Antibody Fv variants against the addiction module toxin RelE

The Fv covers a surface of the addiction module toxin RelE where hydrophobic strand residues lie beside the C-terminal helix, bordered by an acidic loop and part of a helix near the N-terminus. All structures and binding outcomes here are computed, and none has been checked by experiment.

Target sequence: MTPRTQEKLRYAVAILETVQPIPTKFVKKLTNTDFYELRVSVDNEVRVILFAADNENINLASSVVLLNGFVKKSTKDYDKEITKAINILRRLL

Starting Fv: VH: QVQLVQSGAEVKKPGSSVKVSCKASGGTFSNYGYSWVRQAPGQGLEYLGWIDAYDGRTKYNEKFKGRVTITADKSTSTAYMELSSLRSEDTAVYYCARNYRYYITINFYGEYWGQGTMVTVSS VL: DVVMTQSPLSLPVTLGQPASISCRSSQSSLMIVRLRSKYWFQQRPGQSPRRLIYKVSNRDSGVPDRFSGSGSGTDFTLKISRVEAEDVGVYYCMQDLFGLATFGQGTKLEIK

The predicted pose of the binder on its target:
């Protein structure tokens, strides 16, 4: 991951930590799942799967967990990455 | 309305086991998780673990792993905590508390507590 | 593992004066942001713990408005604007991570 991408990811995480409500440019609900995505666009479309603990609405949740990150190349990437996210979350519990 | 009623005080010898019950009312038992917390005399609160009453999953504080077993009986709306190989350091008041469930996660809010069960381990 | 550090551990206060208790959580190995699952409990002598504050700053029903919570990041604070005799007891901060609660050491509040 390039230094530029790392810096933009750090900024996006800082927004998650401090801003209410979270601007939709940074975070999108993944339809028909229990997850959100953090969106970072530099040269590549970087996504991080998020889980909002204790509430399905990320703006109301008491905490947000960052799970897996990936470079989005197609919408088919989501099926694999959501499966990974579920497995990560189960290991945490 | 929500009520957690625990079994009575116990006096045990070192090396034995104790099983404390926590009968829940005020809601559907299997919609929740149940946690156990203890407090030695003059000491702070110490978390033991939880059970998800829906699917029976458990998680234990690693300090107690191997000695603590948490179970639930849906038919009696009762959670149980069993601690084995008792030592004098296990003398404490044991509390149950009700957790919220969300998806596959458990959330401890500490809103509802049982009255506590004194377990005394003496030689 | 997360460690909760509570300060002070002993808090003698004159009736009618303010009191403040602080708590700091260590960083978790989990990638968690916006960690607001932070709570304050009161335990009066001989009683079960009672929740006072949930999710950093929300007062439970029946808790007097002289109690308030605040915080950001890893630091959070309980304040009592005017201590009354009924406030004697031990106060615990707590952080929840997926149902595994971590408690602070406790602060014994006494009237001096």
């Amino acid at each position: 991951m390039t230094p530029r991408t790392q810096e933009k990811l750090r900024y996006a995480v800082a927004i998650l930590e401090t801003v209410q409500p979270i601007p939709t440019k940074f975070v999108k609900k993944l339809t028909n799942t229990d997850f959100y995505e953090l969106r970072v666009s530099v040269d590549n479309e970087v996504r991080v799967i998020l889980f909002a603990a204790d509430n399905e609405n990320i703006n109301l949740a008491s905490s947000v967990v960052l799970l897996n990150g990936f470079v989005k190349k197609s919408t088919k990437d989501y099926d694999k990455e959501i499966t990974k996210a579920i497995n990560i979350l189960r290991r945490l519990l | 309305q929500v009520q957690l009623v625990q079994s009575g005080a116990e006096v045990k010898k070192p090396g034995s086991s104790v099983k404390v019950s926590c009968k829940a009312s005020g809601g559907t038992f299997s919609n929740y998780g149940y946690s156990w917390v203890r407090q030695a005399p003059g000491q702070g609160l110490e978390y033991l673990g939880w059970i998800d009453a829906y699917d029976g999953r458990t998680k234990y504080n690693e300090k107690f792993k191997g000695r603590v077993t948490i179970t639930a009986d849906k038919s009696t709306s009762t959670a149980y905590m069993e601690l084995s190989s008792l030592r004098s350091e296990d003398t404490a008041v044991y509390y149950c508390a009700r957790n919220y469930r969300y998806y596959i996660t458990i959330n401890f809010y500490g809103e509802y507590w049982g009255q506590g069960t004194m377990v005394t381990v003496s030689s | 593992d997360v460690v909760m550090t509570q300060s002070p551990l002993s808090l003698p206060v004159t009736l009618g004066q303010p009191a403040s208790i602080s708590c700091r959580s260590s960083q978790s190995s989990l990638m968690i942001v916006r960690l607001r699952s932070k709570y304050w409990f009161q335990q009066r002598p001989g009683q079960s713990p009672r929740r006072l504050i949930y999710k950093v700053s929300n007062r439970d029903s029946g808790v007097p408005d002289r109690f308030s919570g605040s915080g950001s990041g890893t630091d959070f604070t309980l304040k009592i604007s005017r201590v009354e005799a009924e406030d004697v007891g031990v106060y615990y901060c707590m952080q929840d991570l997926f149902g595994l609660a971590t408690f602070g050491q406790g602060t014994k509040l006494e009237i001096k």

Numbering is sequential along each chain. CDR-H3 lies across target F51, the D54 loop and helix residue L89, while CDR-L1 pairs with the target backbone at S62, V64 and L66. Each variant is compared with the working design, initially this Fv, and its replacements are kept only if it comes out ahead.

Heavy-chain R57Y/Y103V greatly reduces predicted binding. R57 only grazes target L93, whereas Y103 rests against target D34, F51 and L89. The variant has no reliable modelled placement, so the idea that valine is too short for this patch is an inference.

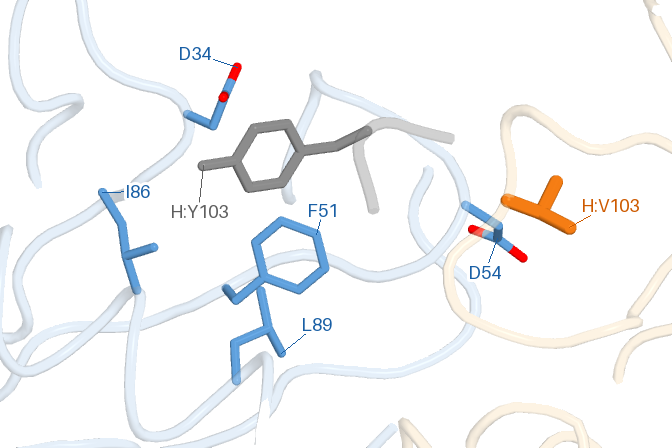
Heavy-chain Y103V is overlaid on the earlier pose near target D34, F51 and L89, with the old side chain gray, the new one orange and target residues blue. These views use one predicted model apiece and draw its polar contacts as dashes; the text follows the consensus of the predictions, so the two can differ.

Light-chain M31K/V33Y comes out behind in the prediction. The original residues form backbone hydrogen bonds with target L66 and V64, and V33 also nestles against target L16 and E17. The new contacts are uncertain, but added charge and bulk may disturb this largely nonpolar strand pairing.

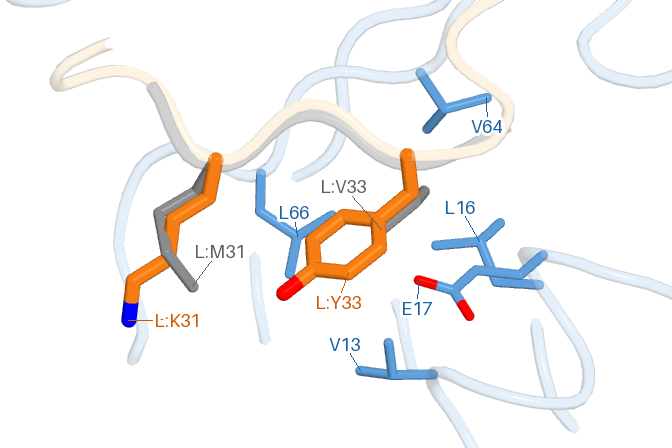
Light-chain M31K/V33Y is shown with target L16, E17, V64 and L66.

Light-chain K55H/F98H is expected to hurt badly. K55 forms a salt bridge with target D54, and F98 covers target V65, L89 and L93. No dependable pose emerges; histidine, polar and mostly neutral, probably supplies neither the charge nor the hydrophobic surface.

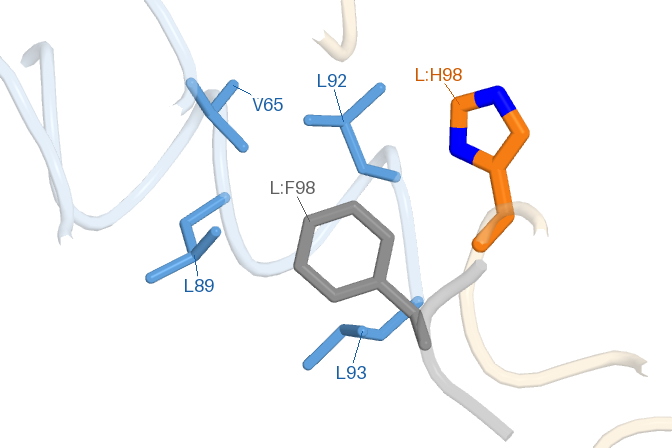
Light-chain F98H is overlaid on the earlier pose beside target V65, L89, L92 and L93.

With heavy-chain Y103W/N107D, predicted binding is reduced. Y103 occupies the patch around target F51, and N107 lies against target D54. The variant's placement is unresolved, though tryptophan could crowd the patch and aspartate could repel D54.

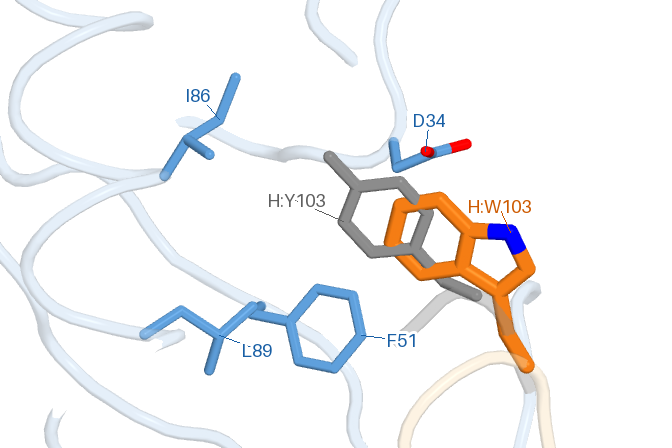
Heavy-chain Y103W appears with target D34, F51, I86 and L89.

Heavy-chain K59I/Y102Q falls far behind in the prediction. K59 hydrogen-bonds to the backbone of target L92 and L93, while Y102 spans target F51 and D54 through E56. Isoleucine cannot make those bonds and glutamine lacks the broad ring, but without a trustworthy pose neither explanation is established.

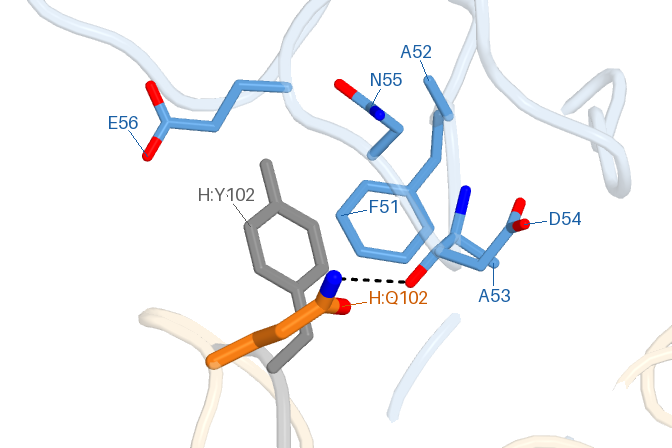
Heavy-chain Y102Q is shown beside target F51 through E56.

Heavy-chain Y103F with light-chain F98L improves predicted binding, and both enter the working design. F103 keeps the contacts with target D34, F51 and L89, suggesting that the hydroxyl is dispensable. L98 stays on target V65 and trades L89 and L93 for L92. Both remain hydrophobic, and the gain cannot be assigned to either alone.

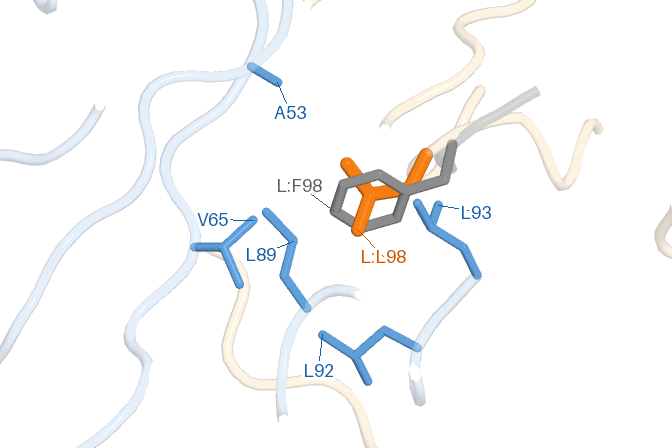
Light-chain F98L is drawn with target V65, L89, L92 and L93.

Combining heavy-chain T105F with light-chain M31F sharply reduces predicted binding. T105 sits against target F51 and L93, and M31 against target L66. The rings may be too bulky for these sites, although the model cannot place the variant reliably.

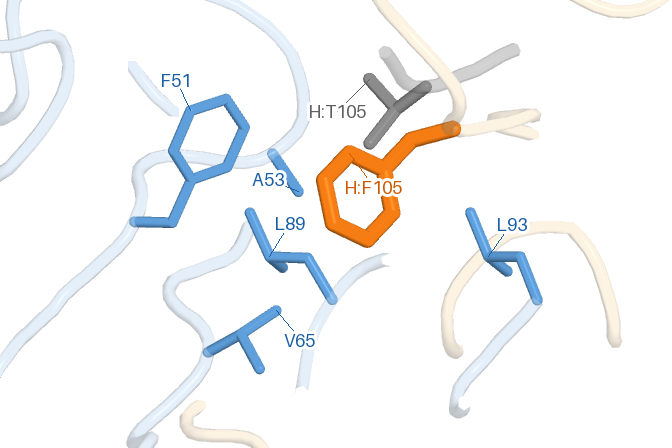
Heavy-chain T105F appears among target F51, V65, L89 and L93.

Heavy-chain Y109N with light-chain L30Y is expected to hurt. Y109 leans on target D54 and hydrogen-bonds to it, whereas N109 makes no lasting contact. Y30 meets target L92 as leucine does. Elsewhere, heavy-chain Y100 gains contact with D54, and light-chain R34 loses its bond to the backbone of target L16. The lost hydrogen bonds may contribute to the decline.

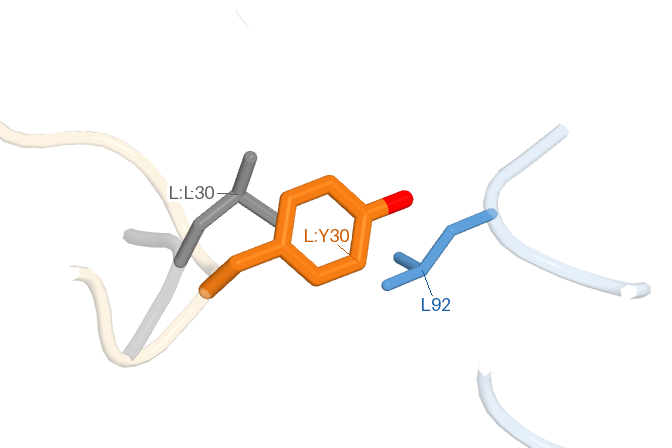
Light-chain L30Y is shown next to target L92.

Heavy-chain I104S with light-chain L35S comes out far behind in the prediction. I104 lies along target L89, R90 and L93, but serine only brushes L93. Light-chain position 35 stays at the margin of target S62 and S63. Lost hydrophobic cover on the helix is the likelier cause, and a new contact between heavy-chain Y100 and target D54 does not compensate.

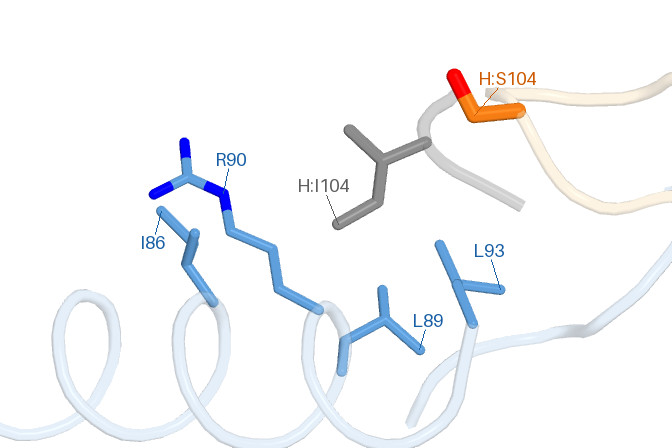
Heavy-chain I104S is drawn with target I86, L89, R90 and L93.

Heavy-chain F103L/T105F leaves predicted binding much reduced. Both original residues touch target F51, and the new arrangement is uncertain. T105F recurs here with a different partner, which casts suspicion on bulk at 105 and says little about leucine at 103.

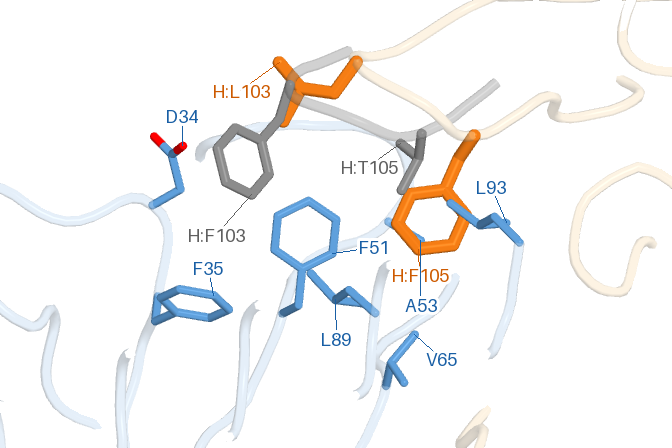
Heavy-chain F103L/T105F is shown with target D34, F51, L89 and L93.

Heavy-chain Y102L with light-chain L30R is expected to hurt severely. Y102 covers target F51, D54 and N55 and hydrogen-bonds to the E56 backbone, while L30 touches target L92. The variant finds no settled pose. Plausibly, leucine cannot hold the loop as tyrosine does, and arginine suits a nonpolar neighbor poorly.

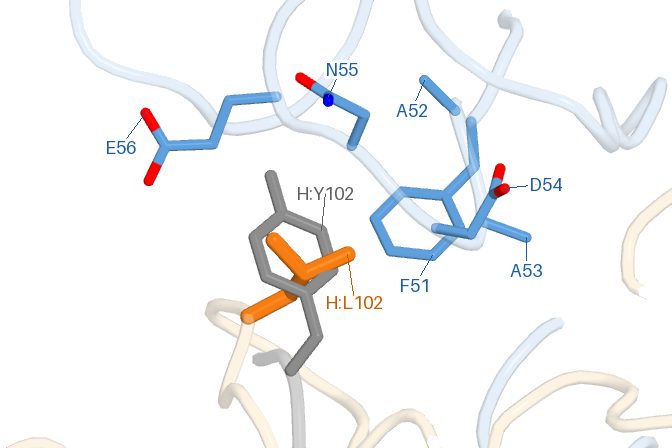
Heavy-chain Y102L appears alongside target F51 through E56.

For heavy-chain I104D/T105V, predicted binding is greatly reduced. The original pair covers target F51, L89, R90 and L93, and the new contacts cannot be assigned. A carboxylate among leucines seems more disruptive than exchanging threonine for similarly sized valine, but the effects are not separated.

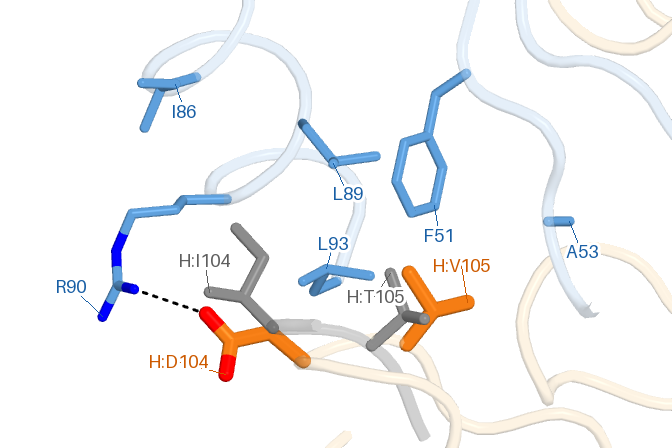
Heavy-chain I104D/T105V is drawn with target F51, L89, R90 and L93.

Heavy-chain K59Y/T105W lands far behind in the prediction. K59 bonds to the backbone of target L92 and touches L93, and T105 contacts target F51 and L93. There is no reliable pose, but the result again fits limited room at 105.

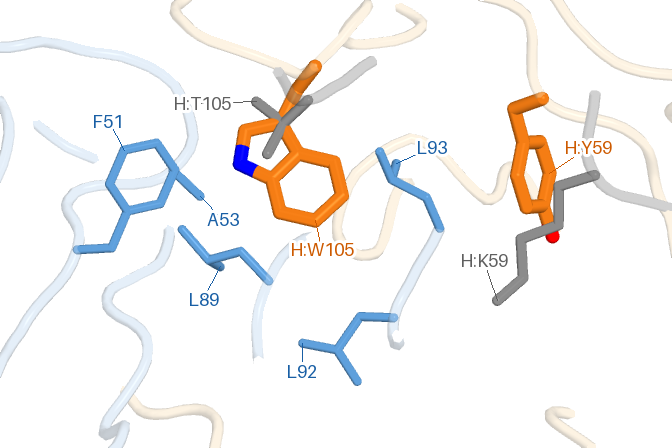
Heavy-chain K59Y/T105W is shown near target F51, L92 and L93.

Heavy-chain K59Y with light-chain L35N comes out ahead in the prediction, and both are carried forward. Y59 gives up the bond to target L92 and only skims L93, while N35 sits more closely against target S63 than leucine does, perhaps because an amide suits that polar edge. Heavy-chain F103 gains target F35, although light-chain M31 and R34 lose packing against target L66 and V64, respectively. Since K59Y is tolerated here, T105W is the likelier liability in the preceding variant.

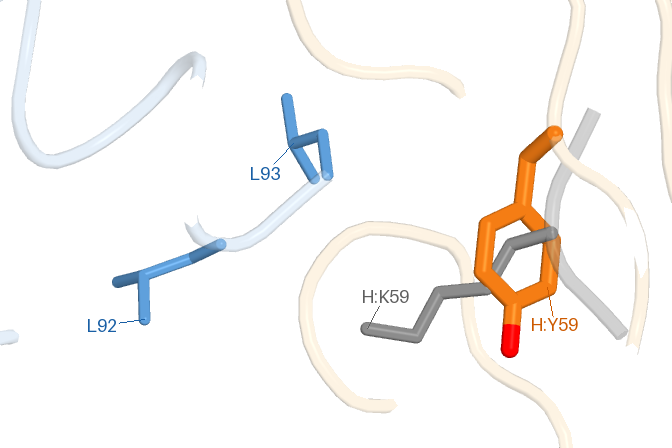
Heavy-chain K59Y appears beside target L92 and L93.

Heavy-chain F103L/Y109R is expected to help, and the pair joins the working design. L103 keeps target D34 and F51, releases F35 and L89, and reaches E56. R109 has less contact with target D54 than tyrosine does, though its charge may complement the acidic loop. Heavy-chain Y102 gains packing and a backbone bond at target A52, and Y59 settles against target L93. Meanwhile, heavy-chain T105 loses L93, and light-chain R34 loses contacts at target L16 and V19. These mixed shifts identify no single cause.

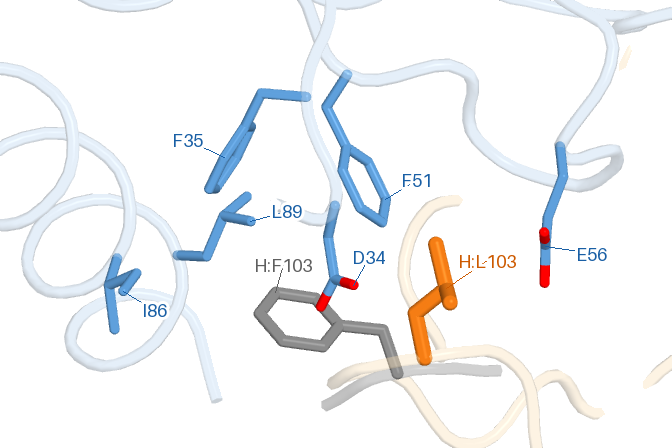
Heavy-chain F103L is drawn with target D34, F35, F51, E56 and L89.

Heavy-chain Y102G/I104F strongly reduces predicted binding. Glycine abandons tyrosine's contacts from target F51 through E56, including hydrogen bonds to the loop backbone. F104 keeps target F51 and L89 but exchanges R90 for D34 and F35. Heavy-chain T105 loses target F51, and light-chain S37 loses bonds to target S62 and S63, although light-chain N35 gains a backbone bond to S62. Removing the tyrosine probably accounts for much of the drop.

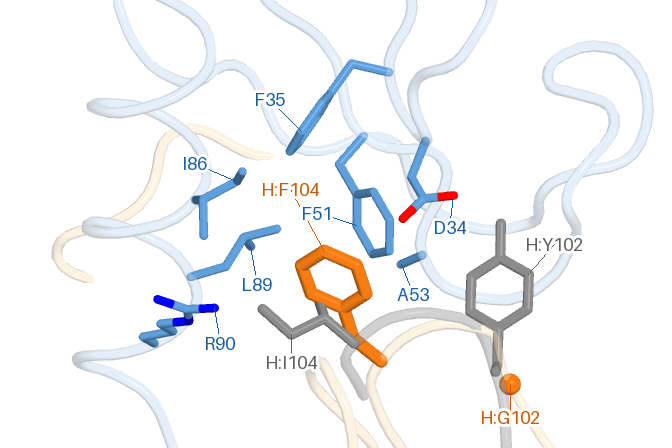
Heavy-chain Y102G/I104F is shown with target D34, F35, F51, L89 and R90.

Light-chain V33I/R36Y trails far behind in the prediction. V33 and R36 pair with the backbone of target V64 and S62. The variant's pose is uncertain, but altered side-chain shapes may push that pairing out of alignment.

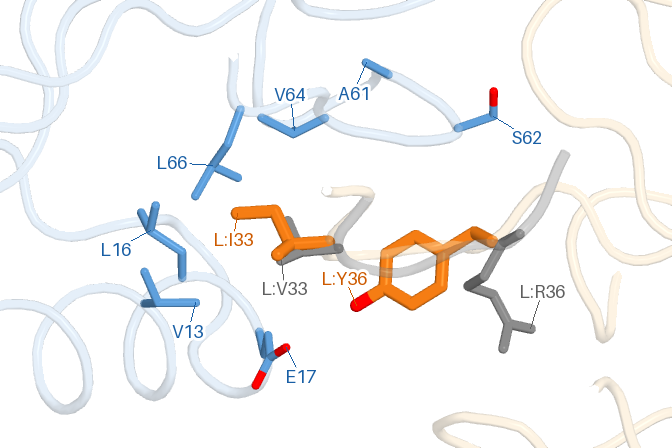
Light-chain V33I/R36Y appears with target L16, E17, S62, V64 and L66.

The best design overall carries heavy-chain K59Y/Y103L/Y109R and light-chain L35N/F98L. Its predicted binding is greatly improved over the start, and its interface is modelled with confidence.

Final Fv: VH: QVQLVQSGAEVKKPGSSVKVSCKASGGTFSNYGYSWVRQAPGQGLEYLGWIDAYDGRTYYNEKFKGRVTITADKSTSTAYMELSSLRSEDTAVYYCARNYRYLITINFRGEYWGQGTMVTVSS VL: DVVMTQSPLSLPVTLGQPASISCRSSQSSLMIVRNRSKYWFQQRPGQSPRRLIYKVSNRDSGVPDRFSGSGSGTDFTLKISRVEAEDVGVYYCMQDLLGLATFGQGTKLEIK

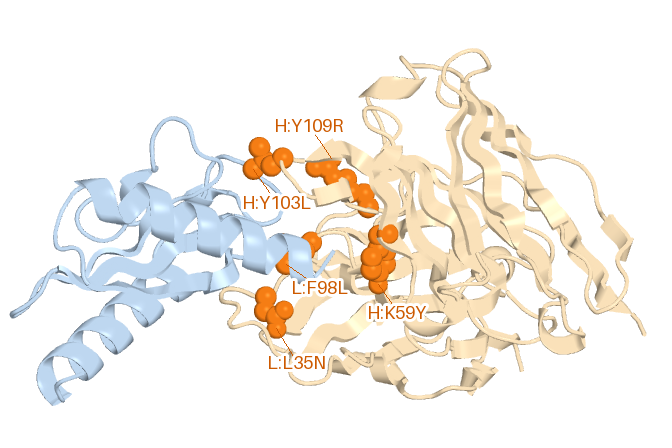
The final complex shows the target in pale blue and the Fv in pale orange, with side chains that differ from the start as orange spheres.

The predictions favor a binder that covers the hydrophobic patch around target F51 and L89 while hydrogen-bonding to the backbone nearby. On the heavy chain, that means tyrosine at 102 for the target's A52 to E56 stretch, leucine or phenylalanine at 103, isoleucine at 104 and a small residue such as threonine at 105. On the light chain, they favor keeping M31, V33 and R36 along the target strand, R34 bonded to the target backbone, K55 opposite target D54, and leucine at 98. Heavy-chain Y59 and R109 and light-chain N35 are also favored, though all the evidence comes from paired replacements. The predictions argue against aromatic bulk at heavy-chain 105, polar or acidic residues at 104, loss of the tyrosine at 102, and bulkier side chains in the light-chain strand pairing.